Fitting a nanobody to a helix of an mRNA interferase

The site on this mRNA interferase from the Microgenomates group poses a mixed chemical problem. A short helix presents an aromatic ring among polar side chains and backbone groups, so a binder must cover a greasy patch while supplying hydrogen bonds right beside it. All structures and binding effects described here are computed, and only experiments could confirm them.

Target sequence: MARIIKRGEIWLINLEPGFGKEIHKKRPALIISKNFINHQTNHVIIVPASSQMPAILGIEMVLIDKIKGLDKKSVLLPVFIKSIDQERLIKKIGVIPKIKLQEVEEAIKIVLDLKKETYLN

Starting nanobody: EVQLVESGGGLVQAGGSLGLSCSASGLIFSLVWMGWYRQAPGKQREFVARINTSSRAWYADTVKGRFTISRDNAKNTVYLQMNSLKPEDTAVYYCSSLDIKDNEYWGQGTLVTVSS

Modelled complex:
Amino acid sequence: MARIIKRGEIWLINLEPGFGKEIHKKRPALIISKNFINHQTNHVIIVPASSQMPAILGIEMVLIDKIKGLDKKSVLLPVFIKSIDQERLIKKIGVIPKIKLQEVEEAIKIVLDLKKETYLN
Amino acid sequence: EVQLVESGGGLVQAGGSLGLSCSASGLIFSLVWMGWYRQAPGKQREFVARINTSSRAWYADTVKGRFTISRDNAKNTVYLQMNSLKPEDTAVYYCSSLDIKDNEYWGQGTLVTVSS
């Protein structure tokens, strides 16, 4: 399925290694790249989700409760931010709430050491 | 005030060729990507081809080697040359664009019918 892919969408993705045709592991991921960028190349930038909850939720992690299309509580893991080929996108399963997207943005800033105050004029 | 207007649709026999064009107005054409999507009756809209601001192109697997997207920035126009047409290419073809501010634009579509 090929549509305009938008920032904030949650997609089921194929995280298979580079070989093999069987896809046994499907994982939700958040599209975090800007809509314009999603179509400048054949890649999108994603933050994967895991249903394996950590014992202590770090400040660089974002808990997402039930989103339409997700059966389990999940945690978004900005530390595993990556670019993937759009062919790895299987289907759109939801859209992250704006408040949660803002939390992900802050977590990415922490993970990447991005500091707004450095360039305030 | 942004308008995308498709033209060139029609009836063509299988194995034939057809060229589509999309004229854009009200935007800075060199700063947008352009794309073609299609929708057959009763089916979801699907990606066909897109061309970025640097004229690099991508295609759906179902059209690779048969379709060519190109752009002419002087004419504010994107083209889709469709060769070796098959009945399964029958659809309404939509021109689409997105600018750097993430504004999304769609044309009203042009019908392509490929008879067997």

Initially, binder Trp33 in CDR1 and Leu98 and Ile100 in CDR3 surround target Phe36. CDR2 hydrogen-bonds along target His39 to Asn42, while CDR3 Asp102 engages target Lys34 to Phe36. Each trial modifies the parent sequence, meaning the best design so far, and is compared with it. All substitutions are in the binder.

Trial 1, Leu98Tyr/Lys101His/Asp102Asn, ranks far worse. In the parent's CDR3, Leu98 rests against target Asn35 and Phe36, and Lys101 only grazes target Lys34. Asp102 forms a salt bridge with that lysine and hydrogen-bonds to the target backbone at Asn35 and Phe36. Asparagine keeps the shape but removes the charge, a possible cost, although the variant cannot be placed reliably enough to tell.

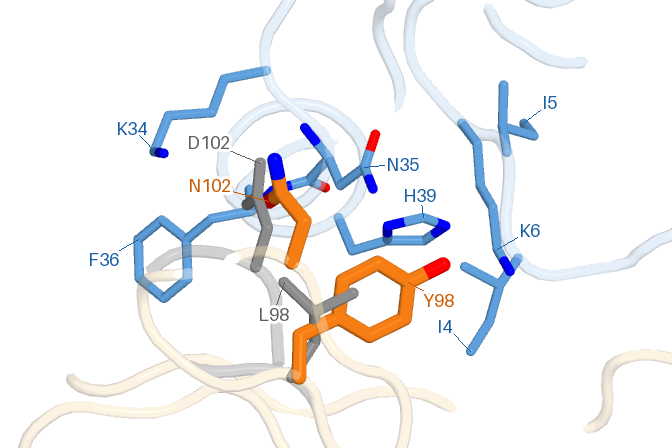
Asp102Asn and Leu98Tyr are overlaid on the parent pose near target Lys34, Asn35 and Phe36, with old side chains gray, new ones orange and target residues blue. Throughout, dashed lines are the polar contacts of just the one model drawn; the description keeps to bonds found in a majority of the models.

In trial 2, Arg50Leu/Thr53Lys/Asp102Glu, predicted affinity decreases sharply. In CDR2, Arg50 had hydrogen-bonded to target Asn42 and the backbone of His39 and Thr41, and Thr53 to target Gln40. No dependable model of the new complex emerges, but a leucine side chain cannot supply arginine's hydrogen bonds.

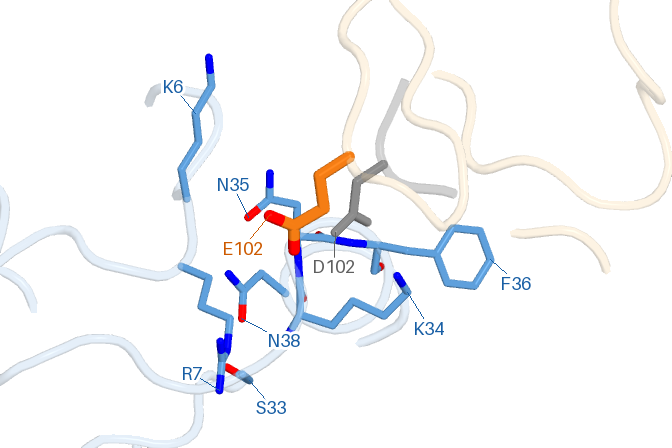
Asp102Glu is overlaid on the parent pose beside target Lys34, Asn35 and Phe36.

Trial 3, Leu31Lys/Trp33Ile/Asp99Thr, ranks far better. Trp33 lay against target Ile4, Phe36 and His39, whereas Ile33 meets Phe36, His39 and Gln40, all on the helix. Binder Tyr37 shifts from target Arg3 to Ile4, Leu98 reaches target His39, and Trp58 gains a hydrogen bond to target Asn42, while Arg50 loses its bonds to target Thr41 and Asn42. Positions 31 and 99 remain marginal contacts, so the smaller, branched residue at 33 plausibly lets the helix seat better, though its effect is not isolated. All three substitutions are carried forward.

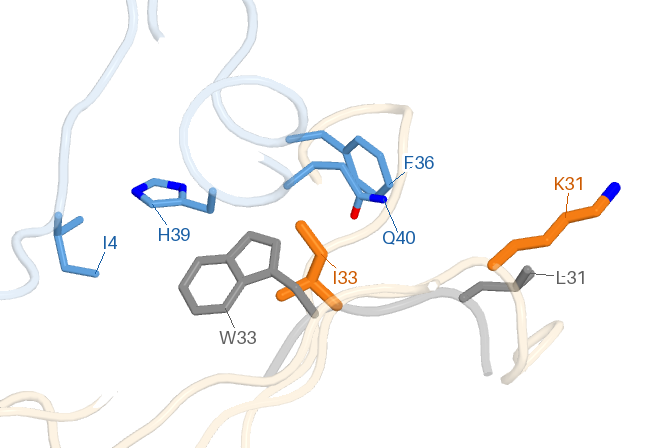
Trp33Ile and Leu31Lys appear with target Ile4, Phe36, His39 and Gln40.

Trial 4, Ile33Glu/Arg56Lys/Asp102Tyr, is strongly disfavored by the calculation. Its binding geometry is unresolved. Arg56 in CDR2 was peripheral, so likelier causes are a charge where Ile33 covered target Phe36 and a bulky ring where Asp102 bonded to the target backbone.

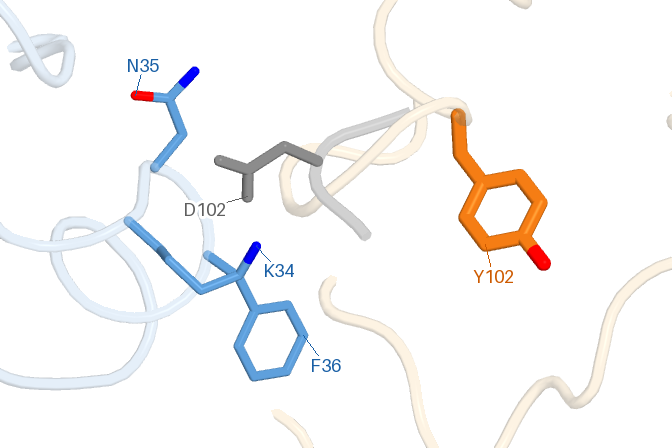
Asp102Tyr is superimposed on the parent pose near target Lys34, Asn35 and Phe36.

Trial 5, Tyr59Arg/Leu98Ser/Asp102Pro, is far inferior by the score. With no trustworthy placement, only the old contacts offer clues. Tyr59 in CDR2 merely brushed target Ala2, but serine offers little to replace Leu98's nonpolar contact with the helix, and proline lacks Asp102's hydrogen-bonding carboxylate.

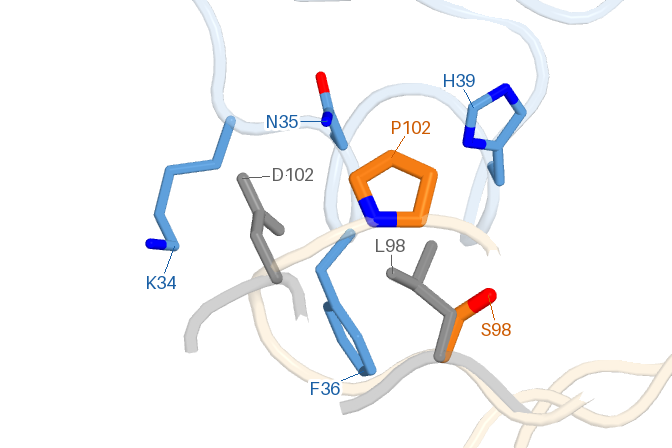
Asp102Pro and Leu98Ser are laid onto the parent pose by target Lys34, Asn35, Phe36 and His39.

Trial 6, Leu98Phe/Lys101Glu/Asp102Gln, is predicted to weaken binding greatly. Phe98 keeps target Asn35 and Phe36 but loses His39, and Glu101 makes no lasting contact. Gln102 retains the hydrogen bond to the target backbone at Asn35 but not at Phe36. Farther away, binder Tyr37 leaves target Ile4 and the Thr53 backbone releases target Gln40, suggesting that changes in CDR3 can unsettle the whole interface.

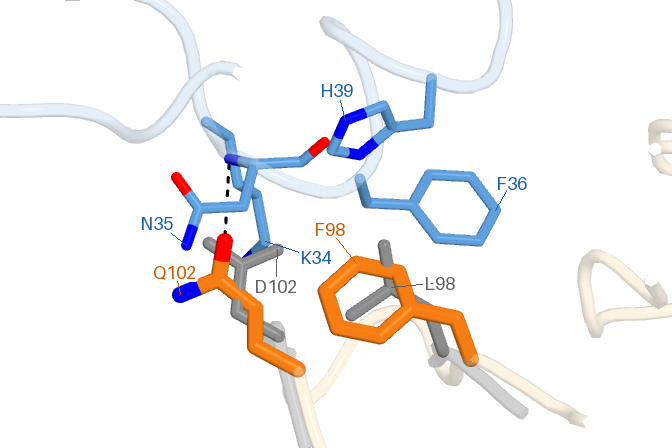
Asp102Gln and Leu98Phe are shown with target Lys34, Asn35, Phe36 and His39.

With Ile33Leu/Leu98Tyr/Ile100Met in trial 7, predicted affinity decreases steeply. Leu33 and Met100 preserve their predecessors' contacts, but Tyr98 loses target His39, as phenylalanine did. Binder Arg50 also stops packing against that histidine, and Asp102 gains a salt bridge to target Lys34 while losing its bond to the Asn35 backbone. A flat ring may fit this stretch of helix less well than leucine does.

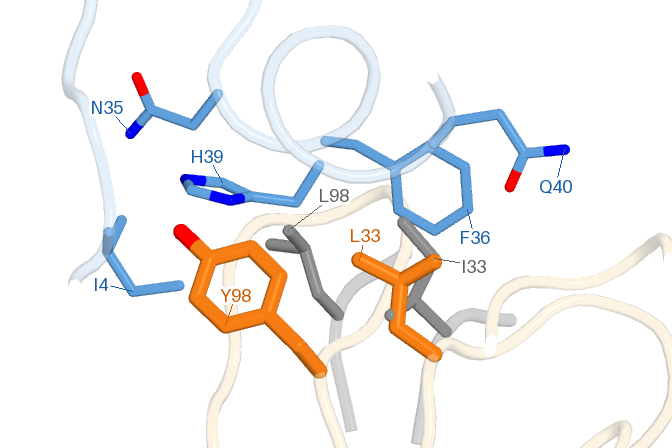
Ile33Leu and Leu98Tyr appear beside target Asn35, Phe36, His39 and Gln40.

Trial 8, Ser54Ala/Leu98Thr/Asp102Ile, ranks far worse. Ser54 in CDR2 had hardly touched target Gln40. The new contacts cannot be assigned, but threonine shortens the side chain lying against the helix, and isoleucine puts hydrocarbon where the target backbone had a polar partner.

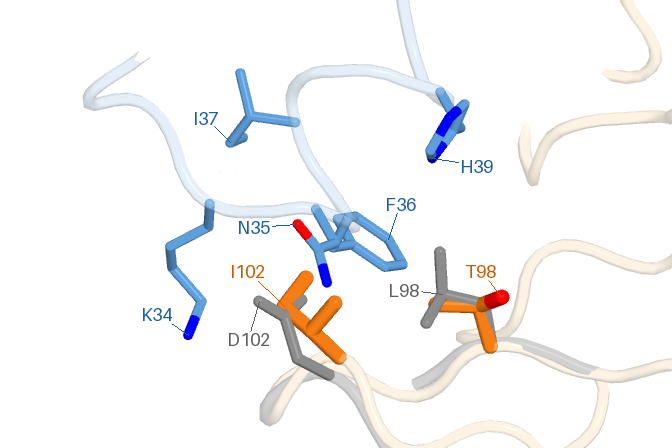
Asp102Ile and Leu98Thr are overlaid on the parent pose near target Lys34, Asn35, Phe36 and His39.

Trial 9, Arg56Lys/Tyr59Gly/Leu98Trp, is inferior by the score. Positions 56 and 59 give up their faint contacts, and Trp98 touches target His39 but leaves Asn35 and Phe36. Polar contacts are reshuffled: binder Arg50 regains the target Thr41 backbone and Asp102 pairs with target Lys34, while hydrogen bonds to target Asn35 and Asn42 disappear. Poorer coverage of the target's aromatic ring may contribute.

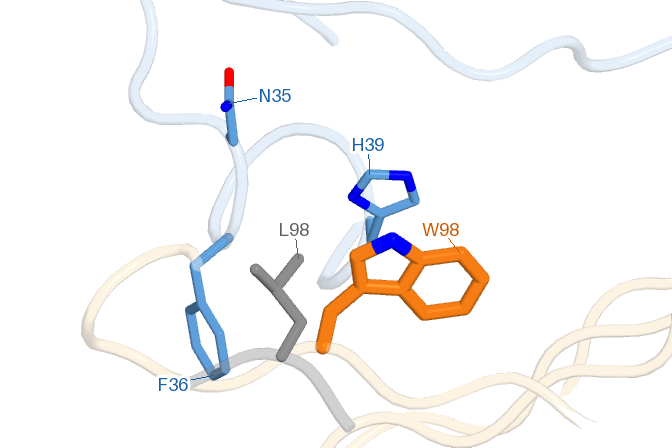
Leu98Trp is shown with target Asn35, Phe36 and His39.

Trial 10, Thr53Tyr/Arg56Ser/Tyr59Phe, is predicted to weaken binding. Tyr53 keeps its backbone hydrogen bond to target Gln40 and reaches target Phe36, but threonine's side-chain bond to Gln40 is gone. Ser56 has no stable contact and Phe59 stays peripheral. Although binder Ser54 picks up a bond to the same glutamine, it may be an incomplete replacement for the threonine hydroxyl.

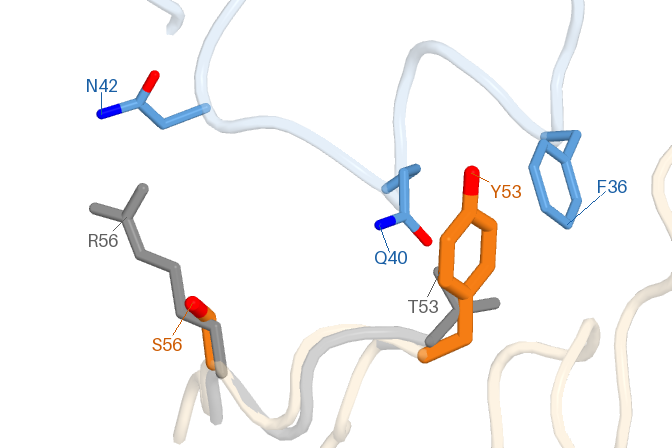
Thr53Tyr and Arg56Ser appear with target Phe36, Gln40 and Asn42.

Trial 11, Asn52Ile/Trp58His/Thr99Asn, is heavily disfavored by the calculation. In CDR2, Ile52 still touches target Gln40 but cannot hydrogen-bond to its backbone. Trp58 had spanned target Ala2, Gln40, Thr41 and Asn42, whereas the smaller histidine reaches only Ala2. Binder Arg50 also loses its bond to the target His39 backbone. Position 99 remains marginal, so the damage probably lies in CDR2.

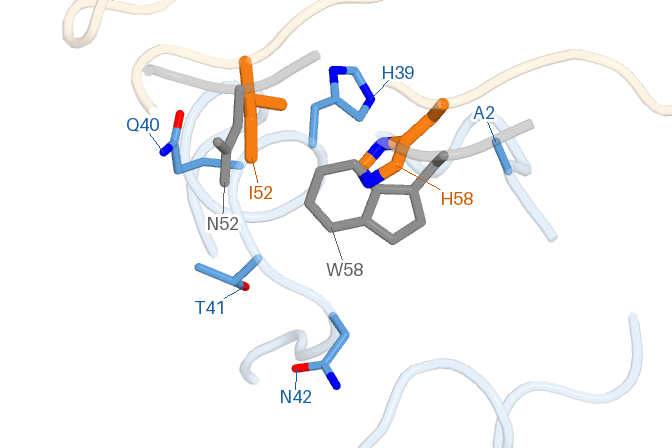
Trp58His and Asn52Ile are drawn with target Ala2, His39, Gln40, Thr41 and Asn42.

In trial 12, Ser54Glu/Tyr59Phe/Ile100Arg, predicted affinity increases. Like isoleucine, Arg100 lies against target Phe36 and bonds through its backbone to target Lys34, illustrating how a long charged residue can still offer a packing surface. Glu54 and Phe59 only skim the target, and binder Trp58 loses its packing against target Asn42. These contacts do not explain the gain. All three substitutions join the parent sequence.

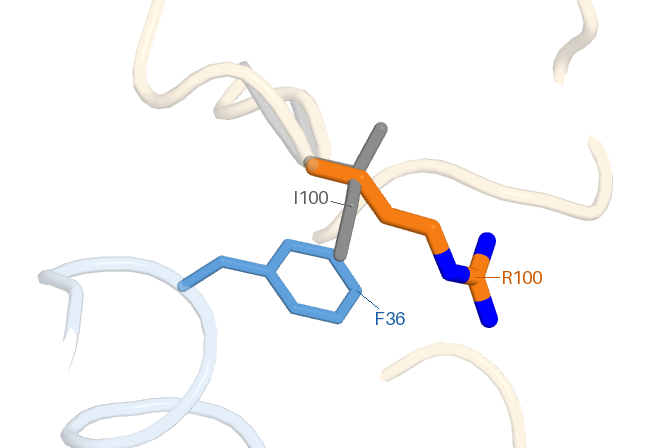
Ile100Arg is shown beside target Phe36.

Trial 13, Ile33Leu/Phe59Leu/Leu98His, ranks worse. Each new residue keeps its predecessor's partners, which for position 98 are now target Asn35 and Phe36. Elsewhere, binder Thr53 leaves target Phe36 and Glu104 loses its salt bridge to target Lys6, while Asp102 gains one to target Lys34. Altered side-chain shape may matter, but no clear cause stands out.

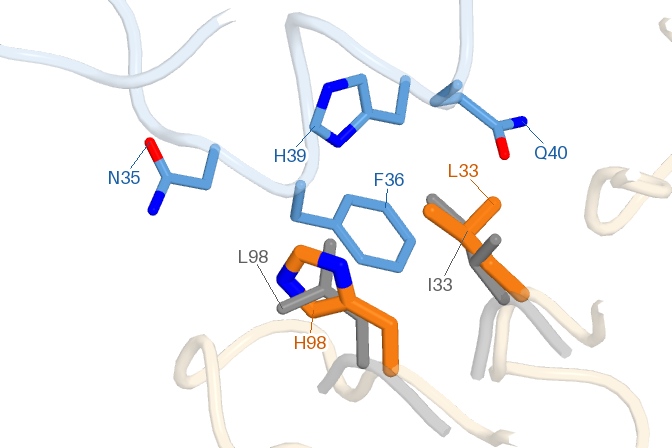
Ile33Leu and Leu98His appear with target Asn35, Phe36, His39 and Gln40.

For trial 14, Arg50Leu/Asn52Gln/Asp102Trp, the decrease in predicted affinity is large. All three original side chains hydrogen-bonded to the target backbone: Arg50 at His39, Asn52 at Gln40, and Asp102 at Asn35 and Phe36. The variant has no reliable docking geometry, perhaps because polar anchors at both ends of the helix change together.

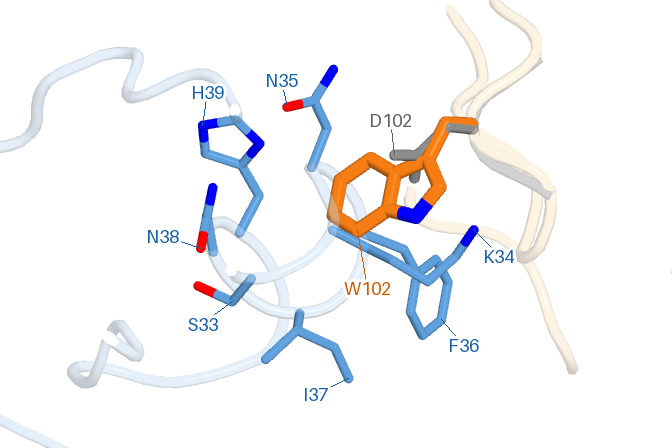
Asp102Trp is superimposed on the parent pose near target Lys34, Asn35 and Phe36.

Trial 15, Arg50Lys/Arg100Ser/Asp102Glu, is far inferior by the score. The new residues retain the old contacts, and Lys50 even adds a hydrogen bond to target His39. However, binder Thr53 loses target Phe36, and Trp58 loses target Ala2 and Gln40. Keeping the same bonds with side chains of different lengths may displace the neighboring packing.

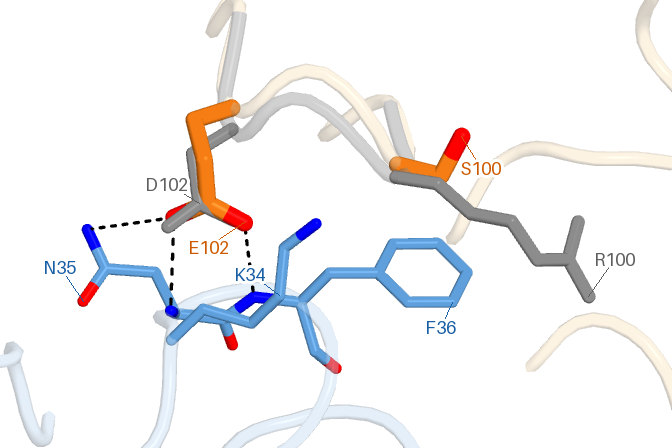
Asp102Glu and Arg100Ser are drawn with target Lys34, Asn35 and Phe36.

Trial 16, Asn52Ser/Arg100Gln/Asp102Glu, is disfavored by the calculation. Gln100 and Glu102 preserve the parent's contacts, but Ser52 loses the hydrogen bond to the target Gln40 backbone, possibly because it is too short. The salt bridge from binder Glu104 to target Lys6 also disappears, and either loss could contribute.

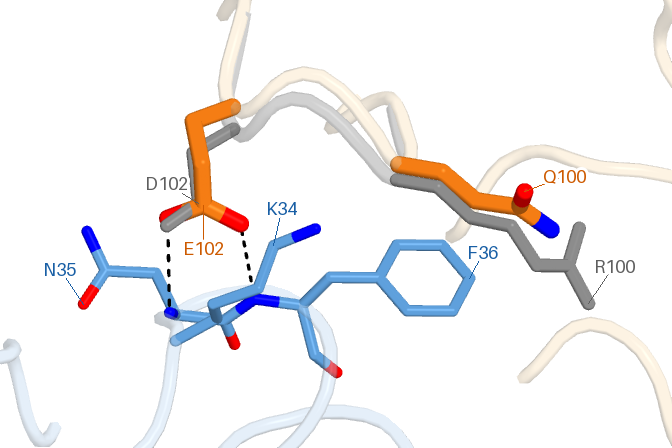
Asp102Glu and Arg100Gln appear beside target Lys34, Asn35 and Phe36.

Trial 17, Phe59Tyr/Arg100Tyr/Asp102Pro, is predicted to weaken binding substantially. The arrangement of the complex is uncertain. Earlier parents tolerated Tyr59, so suspicion falls on CDR3, where a ring replaces Arg100 beside target Phe36 and proline removes the carboxylate that bonded to the target backbone.

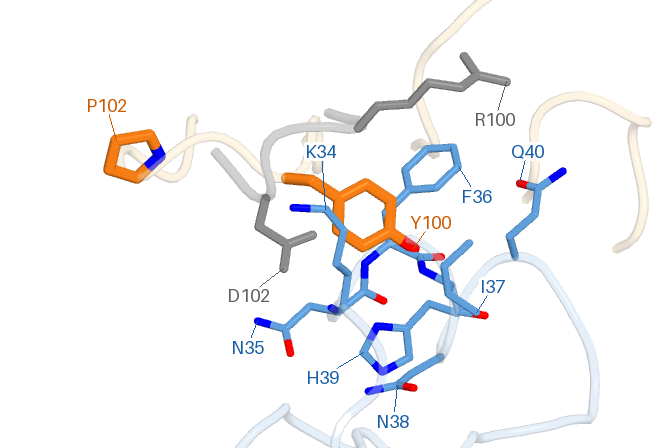
Asp102Pro and Arg100Tyr are laid onto the parent pose near target Lys34, Asn35 and Phe36.

The best design overall comes from trial 12 and carries Leu31Lys/Trp33Ile/Ser54Glu/Tyr59Phe/Asp99Thr/Ile100Arg. It ranks far better than the starting nanobody, and its interface is predicted with confidence.

Final sequence: EVQLVESGGGLVQAGGSLGLSCSASGLIFSKVIMGWYRQAPGKQREFVARINTESRAWFADTVKGRFTISRDNAKNTVYLQMNSLKPEDTAVYYCSSLTRKDNEYWGQGTLVTVSS

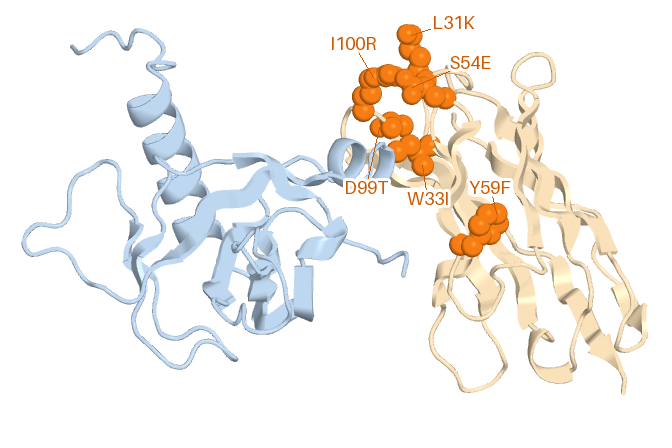
The whole final complex shows the target in pale blue and the binder in pale orange, with side chains that differ from the start as orange spheres.

For this target, the predictions favor compact aliphatic side chains against the helix, with binder Ile33 and Leu98 both meeting target Phe36. Position 100 also covers that ring and bonds through its backbone, a role either isoleucine or arginine can fill. Around this core they favor polar groups of the right reach: Asp102 for the target backbone at Asn35 and Phe36, Arg50 for target His39, and Asn52 and Thr53 for target Gln40. The broad ring of Trp58 covers the adjoining target loop, framework Tyr37, Phe47 and Asp61 meet the target's N-terminal segment, and Glu104 pairs with target Lys6.

Because substitutions came in groups, each preference is an inference. Still, every variant replacing Leu98 or Asp102 ranks worse, even with chemically similar residues. The predictions favor keeping both, and avoiding rings or small polar residues at 98, a charge at 33, a smaller ring at 58, and any loss of the CDR2 hydrogen bonds to the helix.